Q: The target is a DUF1844 domain-containing protein from unclassified Planctomycetota.

Target sequence: MPQANFALFLSGLATEALIYLGEVENPLTKKKEKNLQRAKYSIDLLNIIEEKTKGNLSDQEKALLEQLLYDLRMRFVKASEK

Starting nanobody binder: QVQLQESGGGLVQPGGSLRLSCAASGSSFIIPAMGWYRQAPGKQREQVATITPYGETNYADSVKGRFTISRDNAKNTVYLQMNSLKPEDTAVYYCNALLYSLGATVRYSWGQGTQVTVSS

Structure prediction before any mutation:
Amino acid sequence: MPQANFALFLSGLATEALIYLGEVENPLTKKKEKNLQRAKYSIDLLNIIEEKTKGNLSDQEKALLEQLLYDLRMRFVKASEK
Amino acid sequence: QVQLQESGGGLVQPGGSLRLSCAASGSSFIIPAMGWYRQAPGKQREQVATITPYGETNYADSVKGRFTISRDNAKNTVYLQMNSLKPEDTAVYYCNALLYSLGATVRYSWGQGTQVTVSS
Repeated sequence: MPQANFALFLSGLATEALIYLGEVENPLTKKKEKNLQRAKYSIDLLNIIEEKTKGNLSDQEKALLEQLLYDLRMRFVKASEK
Repeated sequence: QVQLQESGGGLVQPGGSLRLSCAASGSSFIIPAMGWYRQAPGKQREQVATITPYGETNYADSVKGRFTISRDNAKNTVYLQMNSLKPEDTAVYYCNALLYSLGATVRYSWGQGTQVTVSS
């Protein structure tokens, strides 16, 4: 087991979001499949983490989380297009 | 850019052990999910083991109990400990890692592979 840290935690949630947005293959199914409900759930967890950690992040941790959320929201919008 | 370099392959007797390493050079925006795959001559590449950023692992049924995937996040390196090797494990072993850059296409990057041969 790798050592737990905040960047690793965020990386896991971001990876799940990318998979369910259809950006990359799901490694278990070996297919790109959108599941926007699951992707939204991972992004919503990142939103909750941002709220609950306000004032307690290093500058680097804060920048990582803000940049992840901005980028994942943009990808979510694109994945939702008709 | 992330580049992946496998090492540790070779010729080994049945029942023997090998440890593969795969170092990711360069940077990814996040700590990547990584995995080991193999391709025997004339066959499709198959998943051997995967590891998430959290350290959660998944294994092909054919290697469970014999192979162990692990990672060192400080070095961006993934390992595959292969024990109780069988001739059926003979293949080129590839590692991969998920590449994520902000605003860019997300994809898996692959290494060049390392040969593992299990033979008397």

A: All structures and binding outcomes here are computed predictions, not laboratory measurements.

Q: The starting binder is our template. Its Y54 hydrogen-bonds to the backbone of target F9 and L13, its Y100 meets target L18, L68 and D71, and its L102 touches target Q67 and D71. Which way does Y54->S + Y100->L + L102->E shift affinity?

A: Downward; predicted affinity drops, and the mutant cannot be placed reliably. Losing both aromatic rings may hurt, as may a negative charge near target D71.

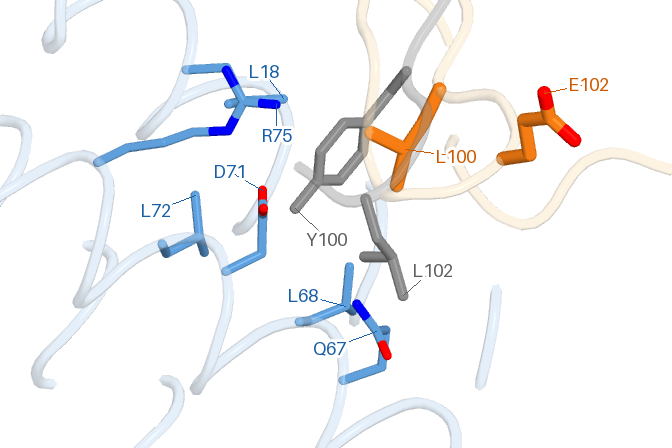
Y100->L and L102->E near target L18, Q67, L68 and D71, with old side chains gray, new ones orange and target residues blue. Each close-up shows one of several predicted models, with close polar atoms joined by dashes; a bond that most other predictions lack is treated as absent in the text.

Q: Binder P53 rests on target S11 and G12, binder G55 grazes target M1 and P2, and binder A104 makes a backbone hydrogen bond to target R75. Is binding worse after P53->G + G55->D + A104->T?

A: Yes, it is predicted to be worse, with no dependable binding geometry. Trading rigid proline for glycine might loosen CDR2, though any of the mutations could be responsible.

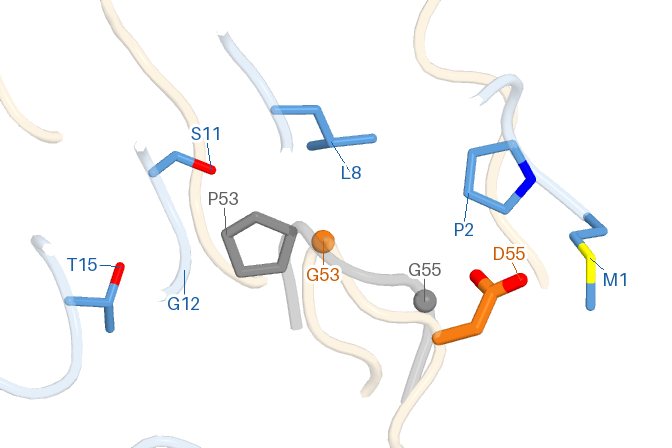
P53->G and G55->D near target M1, P2, S11 and G12.

Q: Binder N58 touches target L28. Could N58->L + A104->P, again at the backbone bond to target R75, tighten the hold?

A: No, the modelled hold is looser and its geometry uncertain. Proline may restrict the CDR3 backbone unfavorably, but its effect is not isolated.

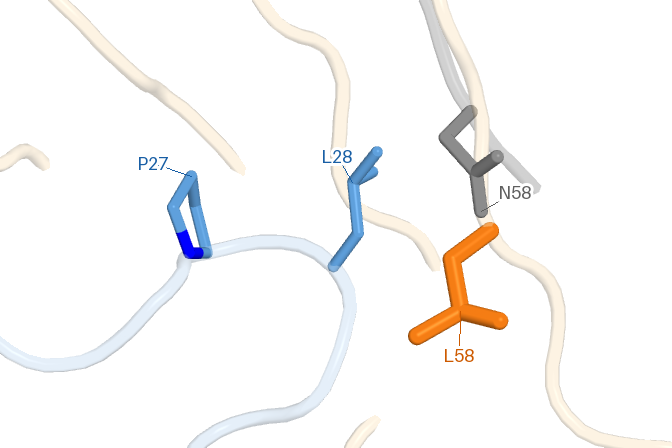
N58->L beside target P27 and L28.

Q: Binder G55 skims target M1 and P2, binder L98 leans on target V24, and the backbone of binder S101 bonds to target R75. Where does G55->K + L98->F + S101->R move affinity?

A: Predicted affinity falls, and the new contacts are unclear. Crowding at target V24 or repulsion between the new arginine and target R75 could contribute.

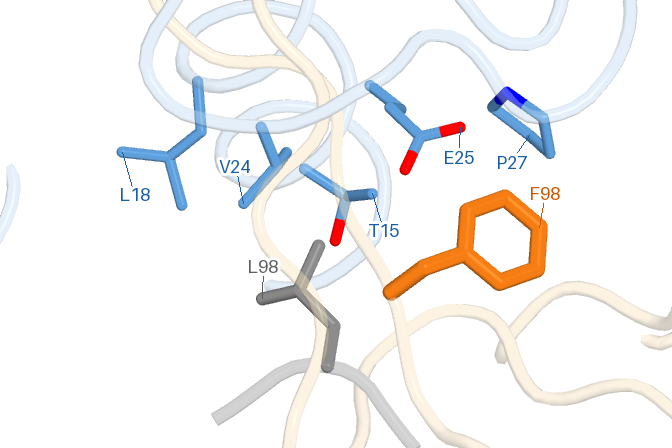
L98->F near target V24 and P27, with the mutant laid onto the template's pose.

Q: Binder V106 sits against target L18, E23 and V24. Does V106->I bind worse than the template?

A: Yes, weaker binding is expected. Without a trustworthy placement, contacts cannot explain the cost of one extra carbon.

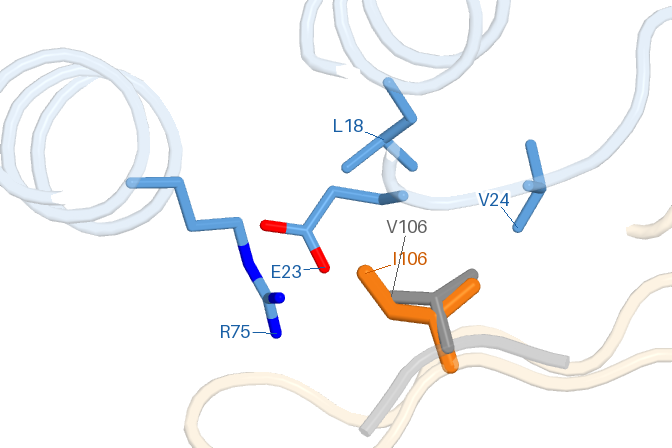
V106->I among target L18, E23 and V24.

Q: Binder F29 covers target L64, Q67 and L68, binder P53 meets target S11 and G12, and binder R107 brushes target V24. Could F29->I + P53->D + R107->K give a tighter hold?

A: No, the predicted hold is far looser, with no clear docking arrangement. Pressing aspartate's charge against the target helix is one possible cause. The starting binder remains the template.

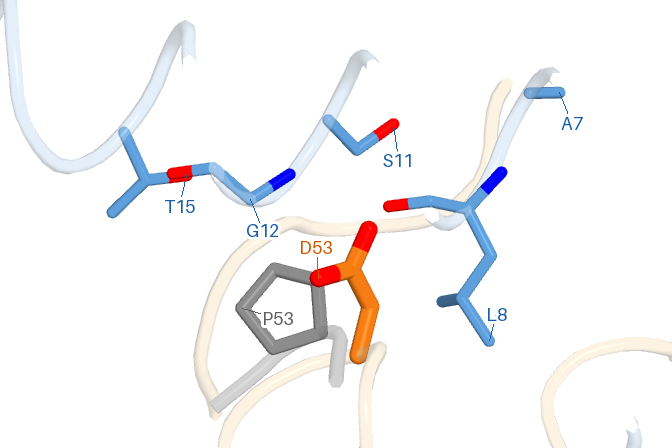
P53->D near target S11 and G12, with the mutant overlaid on the template's pose.

Q: Binder P32 has no lasting contact, while binder L102 touches target Q67 and D71. Which way does P32->L + L102->I shift affinity?

A: Sharply upward in the prediction, so this becomes the template. Binder L32 reaches target T15 and L18, and binder I102 adds target L68. Binder A33 and T50 gain target P27, and binder Y37 hydrogen-bonds to target K30, although binder F29 and I31 lose contacts. Leucine may cover an unused nonpolar patch, but neither mutation can take sole credit.

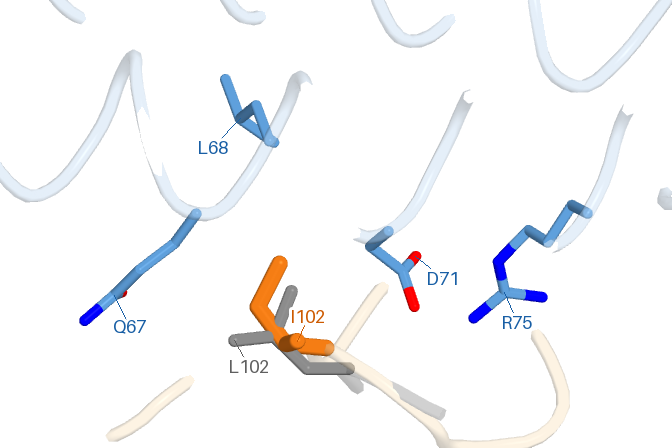
L102->I beside target Q67, L68 and D71.

Q: Binder T52 now touches target L28, whose backbone hydrogen-bonds to binder N58, and binder V106 meets target L18 and V24. Is binding worse after T52->I + N58->A + V106->I?

A: No, predicted binding improves, and all three are carried forward. Binder I52 spans target P27 and L28, binder A58 touches target L28, and binder I106 keeps valine's partners. Better nonpolar coverage of the target loop may outweigh contacts lost by binder I30 and L98. V106->I alone hurt the starting binder, so it may not be helping.

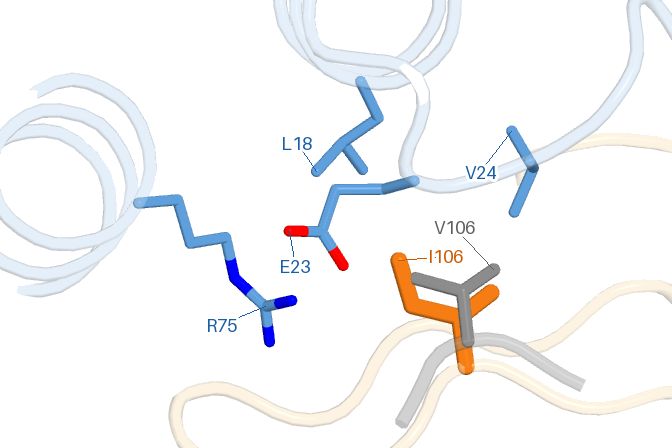
V106->I near target L18, E23, V24 and R75.

Q: Binder T57 grazes target L28, and binder A58 rests against it. How does T57->R + A58->S shift affinity?

A: In neither direction; predicted affinity is about the same, and the template stays. Both contacts persist, suggesting that serine is small enough to fit and arginine remains peripheral.

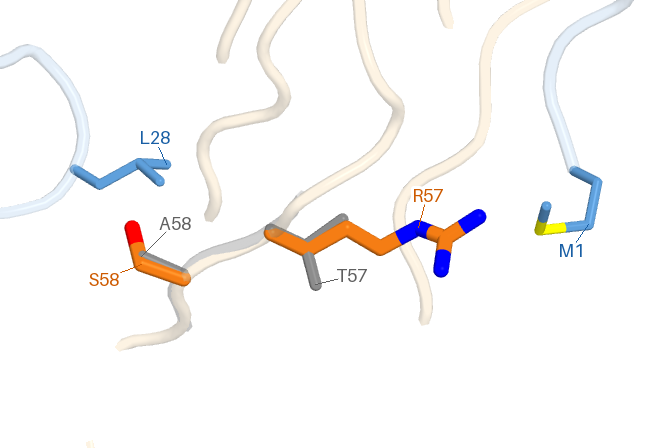
T57->R and A58->S with target M1 and L28.

Q: Binder P53 lies against target L8, S11 and G12, and binder Y108 hydrogen-bonds to target K30. Could P53->R + Y108->F strengthen the hold?

A: No, the computed hold weakens. Binder R53 touches target G12 and T15 and forms a salt bridge with target E16, while binder F108 has no stable contact. The new charge pair apparently cannot make up for losing proline's fit, tyrosine's hydroxyl, or both.

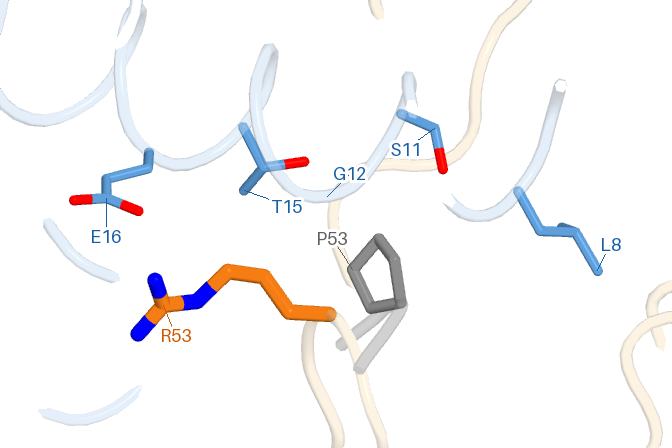
P53->R near target G12, T15 and E16.

Q: Binder A33 touches target P27. Does A33->L make a worse binder?

A: Yes, a far worse one by prediction. Binder L33 meets target T15 instead, and target K30 loses its hydrogen bonds to binder Y37 and Y108, pairing with binder Q47. The larger side chain probably disturbs how the target loop seats.

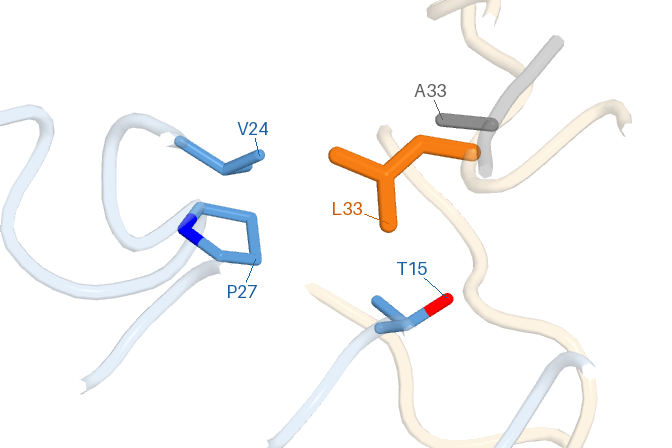
A33->L with target T15, V24 and P27.

Q: Binder Y100 lies against target L18, L68 and D71, hydrogen-bonding to that aspartate. Could Y100->F tighten the hold?

A: No, the predicted hold stays similar, and the template keeps tyrosine. Phenylalanine touches the same residues without the hydrogen bond, suggesting that the ring matters more than the hydroxyl.

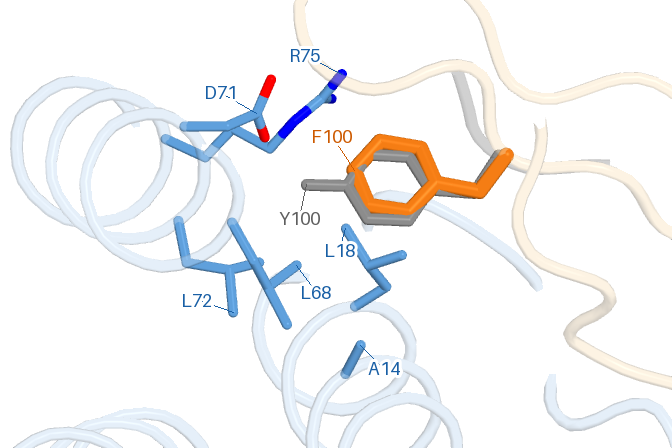
Y100->F among target L18, L68 and D71.

Q: Binder A33 meets target P27, binder I102 touches target Q67 and D71, and the backbone of binder G103 bonds to target D71. Where does A33->V + I102->H + G103->H take affinity?

A: Predicted affinity drops steeply. Binder V33 only brushes target T15. Binder H102 makes a backbone bond to target Q67, which binder H103 grazes, and both lose target D71. Added bulk may disrupt both sites, though the effects cannot be separated.

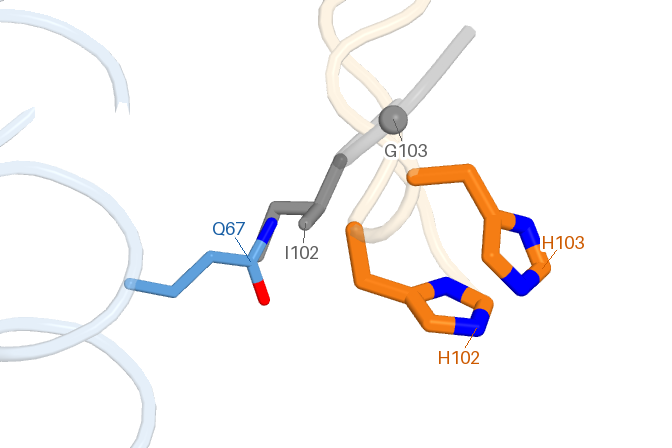
I102->H and G103->H near target Q67, with the template laid onto the mutant's pose.

Q: Binder L32 covers target T15 and L18, and binder T57 skims target L28. Is binding worse with L32->E + T57->I?

A: Yes, it is predicted to be much worse. Binder E32 touches target S11 and hydrogen-bonds to target T15 but leaves target L18, and binder P53 loses target S11 and G12. Binder I57 remains marginal, so charge on a largely nonpolar patch is the likelier cause.

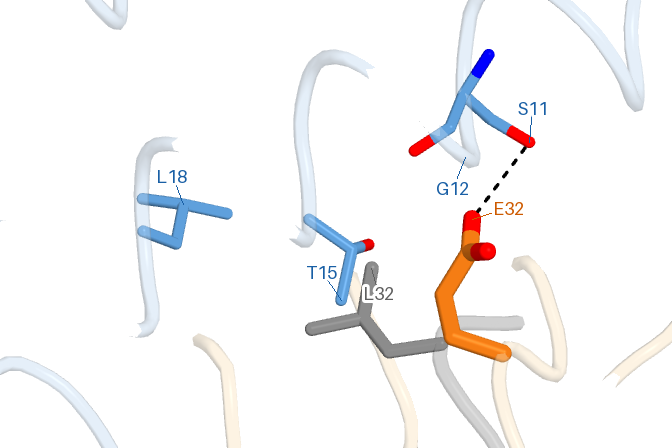
L32->E beside target S11, T15 and L18.

Q: Could Y100->L, replacing the binder's ring against target L18, L68 and D71, give a firmer hold?

A: No, the modelled hold is far looser. Leucine scarcely reaches those residues, and binder I102 and G103 lose target D71. Since phenylalanine is tolerated, a broad aromatic ring probably fills this site and supports the neighboring loop.

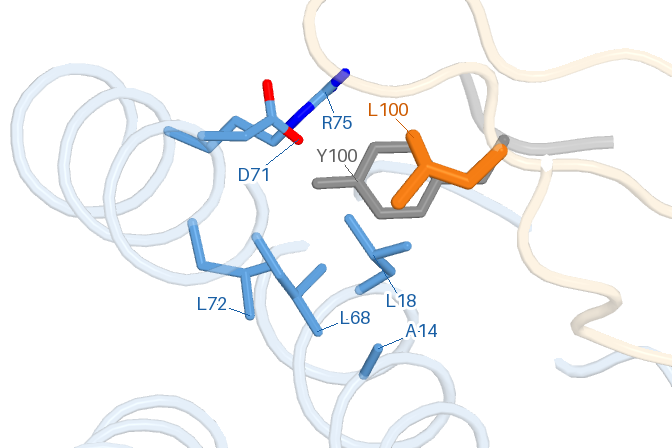
Y100->L among target L18, L68, D71 and R75.

Q: Binder Y54 touches target F9 and G12 and hydrogen-bonds to the backbone of target F9 and L13. Which way does Y54->L shift affinity?

A: Neither way; expected affinity is about unchanged, and tyrosine stays. Leucine retains only target G12, while binder I30 regains target L68. The hydrogen bonds may add little, or the regained contact may compensate.

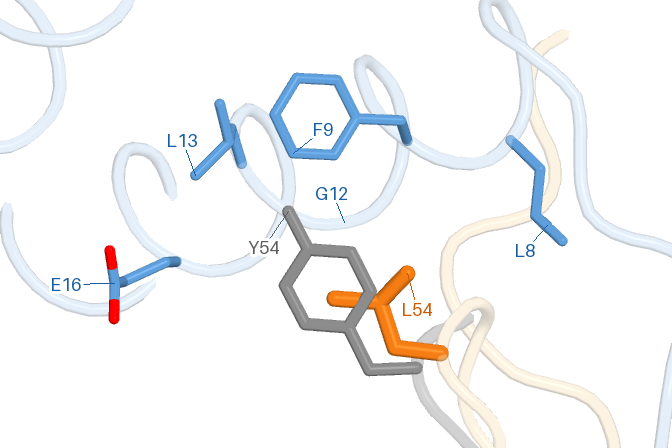
Y54->L near target F9, G12 and L13.

Q: Binder L98 rests on target V24. Does L98->F alone bind worse than the template?

A: Yes, predicted binding is far worse. Phenylalanine still touches target V24, so the contacts do not explain the drop. Its rigid ring may fit the space poorly.

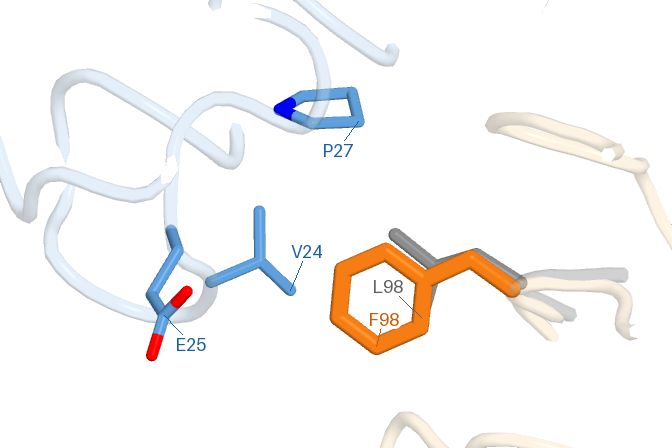
L98->F beside target V24, E25 and P27.

Q: Binder A104 bonds to target R75 through its backbone. Could A104->G tighten the hold?

A: Yes, a tighter hold is predicted, and this becomes the template. The backbone bond survives, and binder Y100 loses its packing against target D71 while keeping the hydrogen bond. No new contact explains the gain. Glycine may ease the loop's turn, consistent with threonine and proline here appearing in poorer mutants.

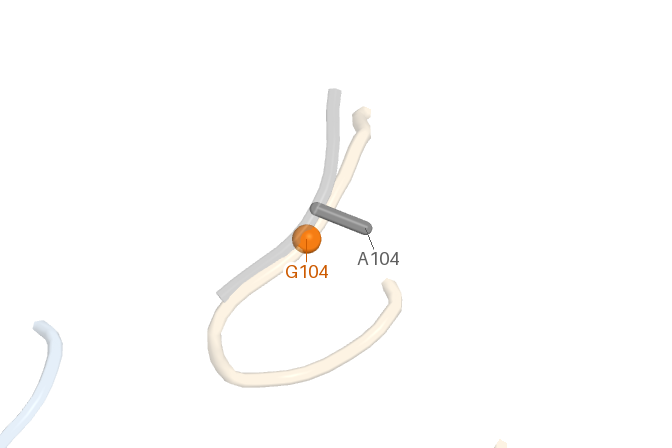
A104->G, with no target residue close enough to be drawn.

Q: Binder Y54 engages target F9, G12 and L13, binder I102 meets target Q67, L68 and D71, and binder T105 has no regular partner. How does Y54->R + I102->L + T105->P shift affinity?

A: Downward, by prediction. Binder R54 trades tyrosine's contacts for a salt bridge to target E16, binder L102 loses target D71, and binder P105 gains no partner. Lost packing or a stiffer CDR3 could be responsible.

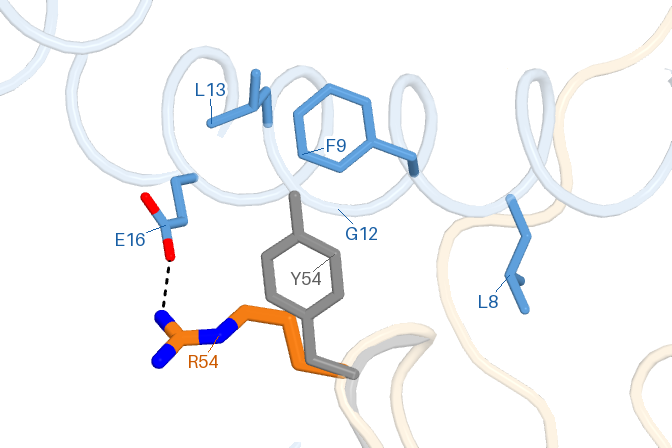
Y54->R near target F9, G12, L13 and E16.

Q: Which design is best overall?

A: The one carrying P32->L + T52->I + N58->A + L102->I + A104->G + V106->I, which has a confidently modelled interface and is predicted to bind far better than the start.

Its sequence: QVQLQESGGGLVQPGGSLRLSCAASGSSFIILAMGWYRQAPGKQREQVATIIPYGETAYADSVKGRFTISRDNAKNTVYLQMNSLKPEDTAVYYCNALLYSIGGTIRYSWGQGTQVTVSS

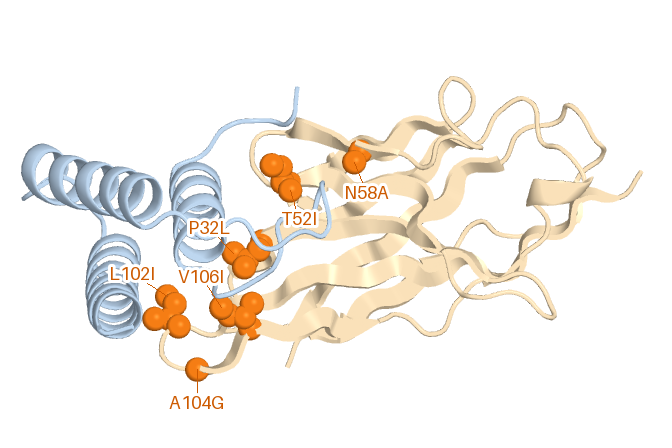
The whole final complex, with the target pale blue, the binder pale orange and side chains that differ from the start as orange spheres.

Q: What does this target want from a binder?

A: The predictions favor closely fitted nonpolar side chains. Against the target helices, that means binder L32 at target T15 and L18, tyrosine or phenylalanine at binder position 100 against target L18 and L68, and binder I102 beside target Q67, L68 and D71. Glycines at binder positions 103 and 104 suit the backbone bonds to target D71 and R75.

Along the target loop, they favor binder L98 at target V24, a small binder A33 at target P27, and binder I52 across target P27 and L28, with binder Y37 bonding to target K30. Binder positions 54, 57 and 58 tolerate some variation.

In the binder, the predictions argue against extra bulk at 33 or 98 and against losing the ring at 100. Less certainly, because those mutations come in combinations, they disfavor charge at 32 or 53. Neither mutant with a salt bridge to target E16 improves predicted binding, so that bridge seems a poor trade for existing packing.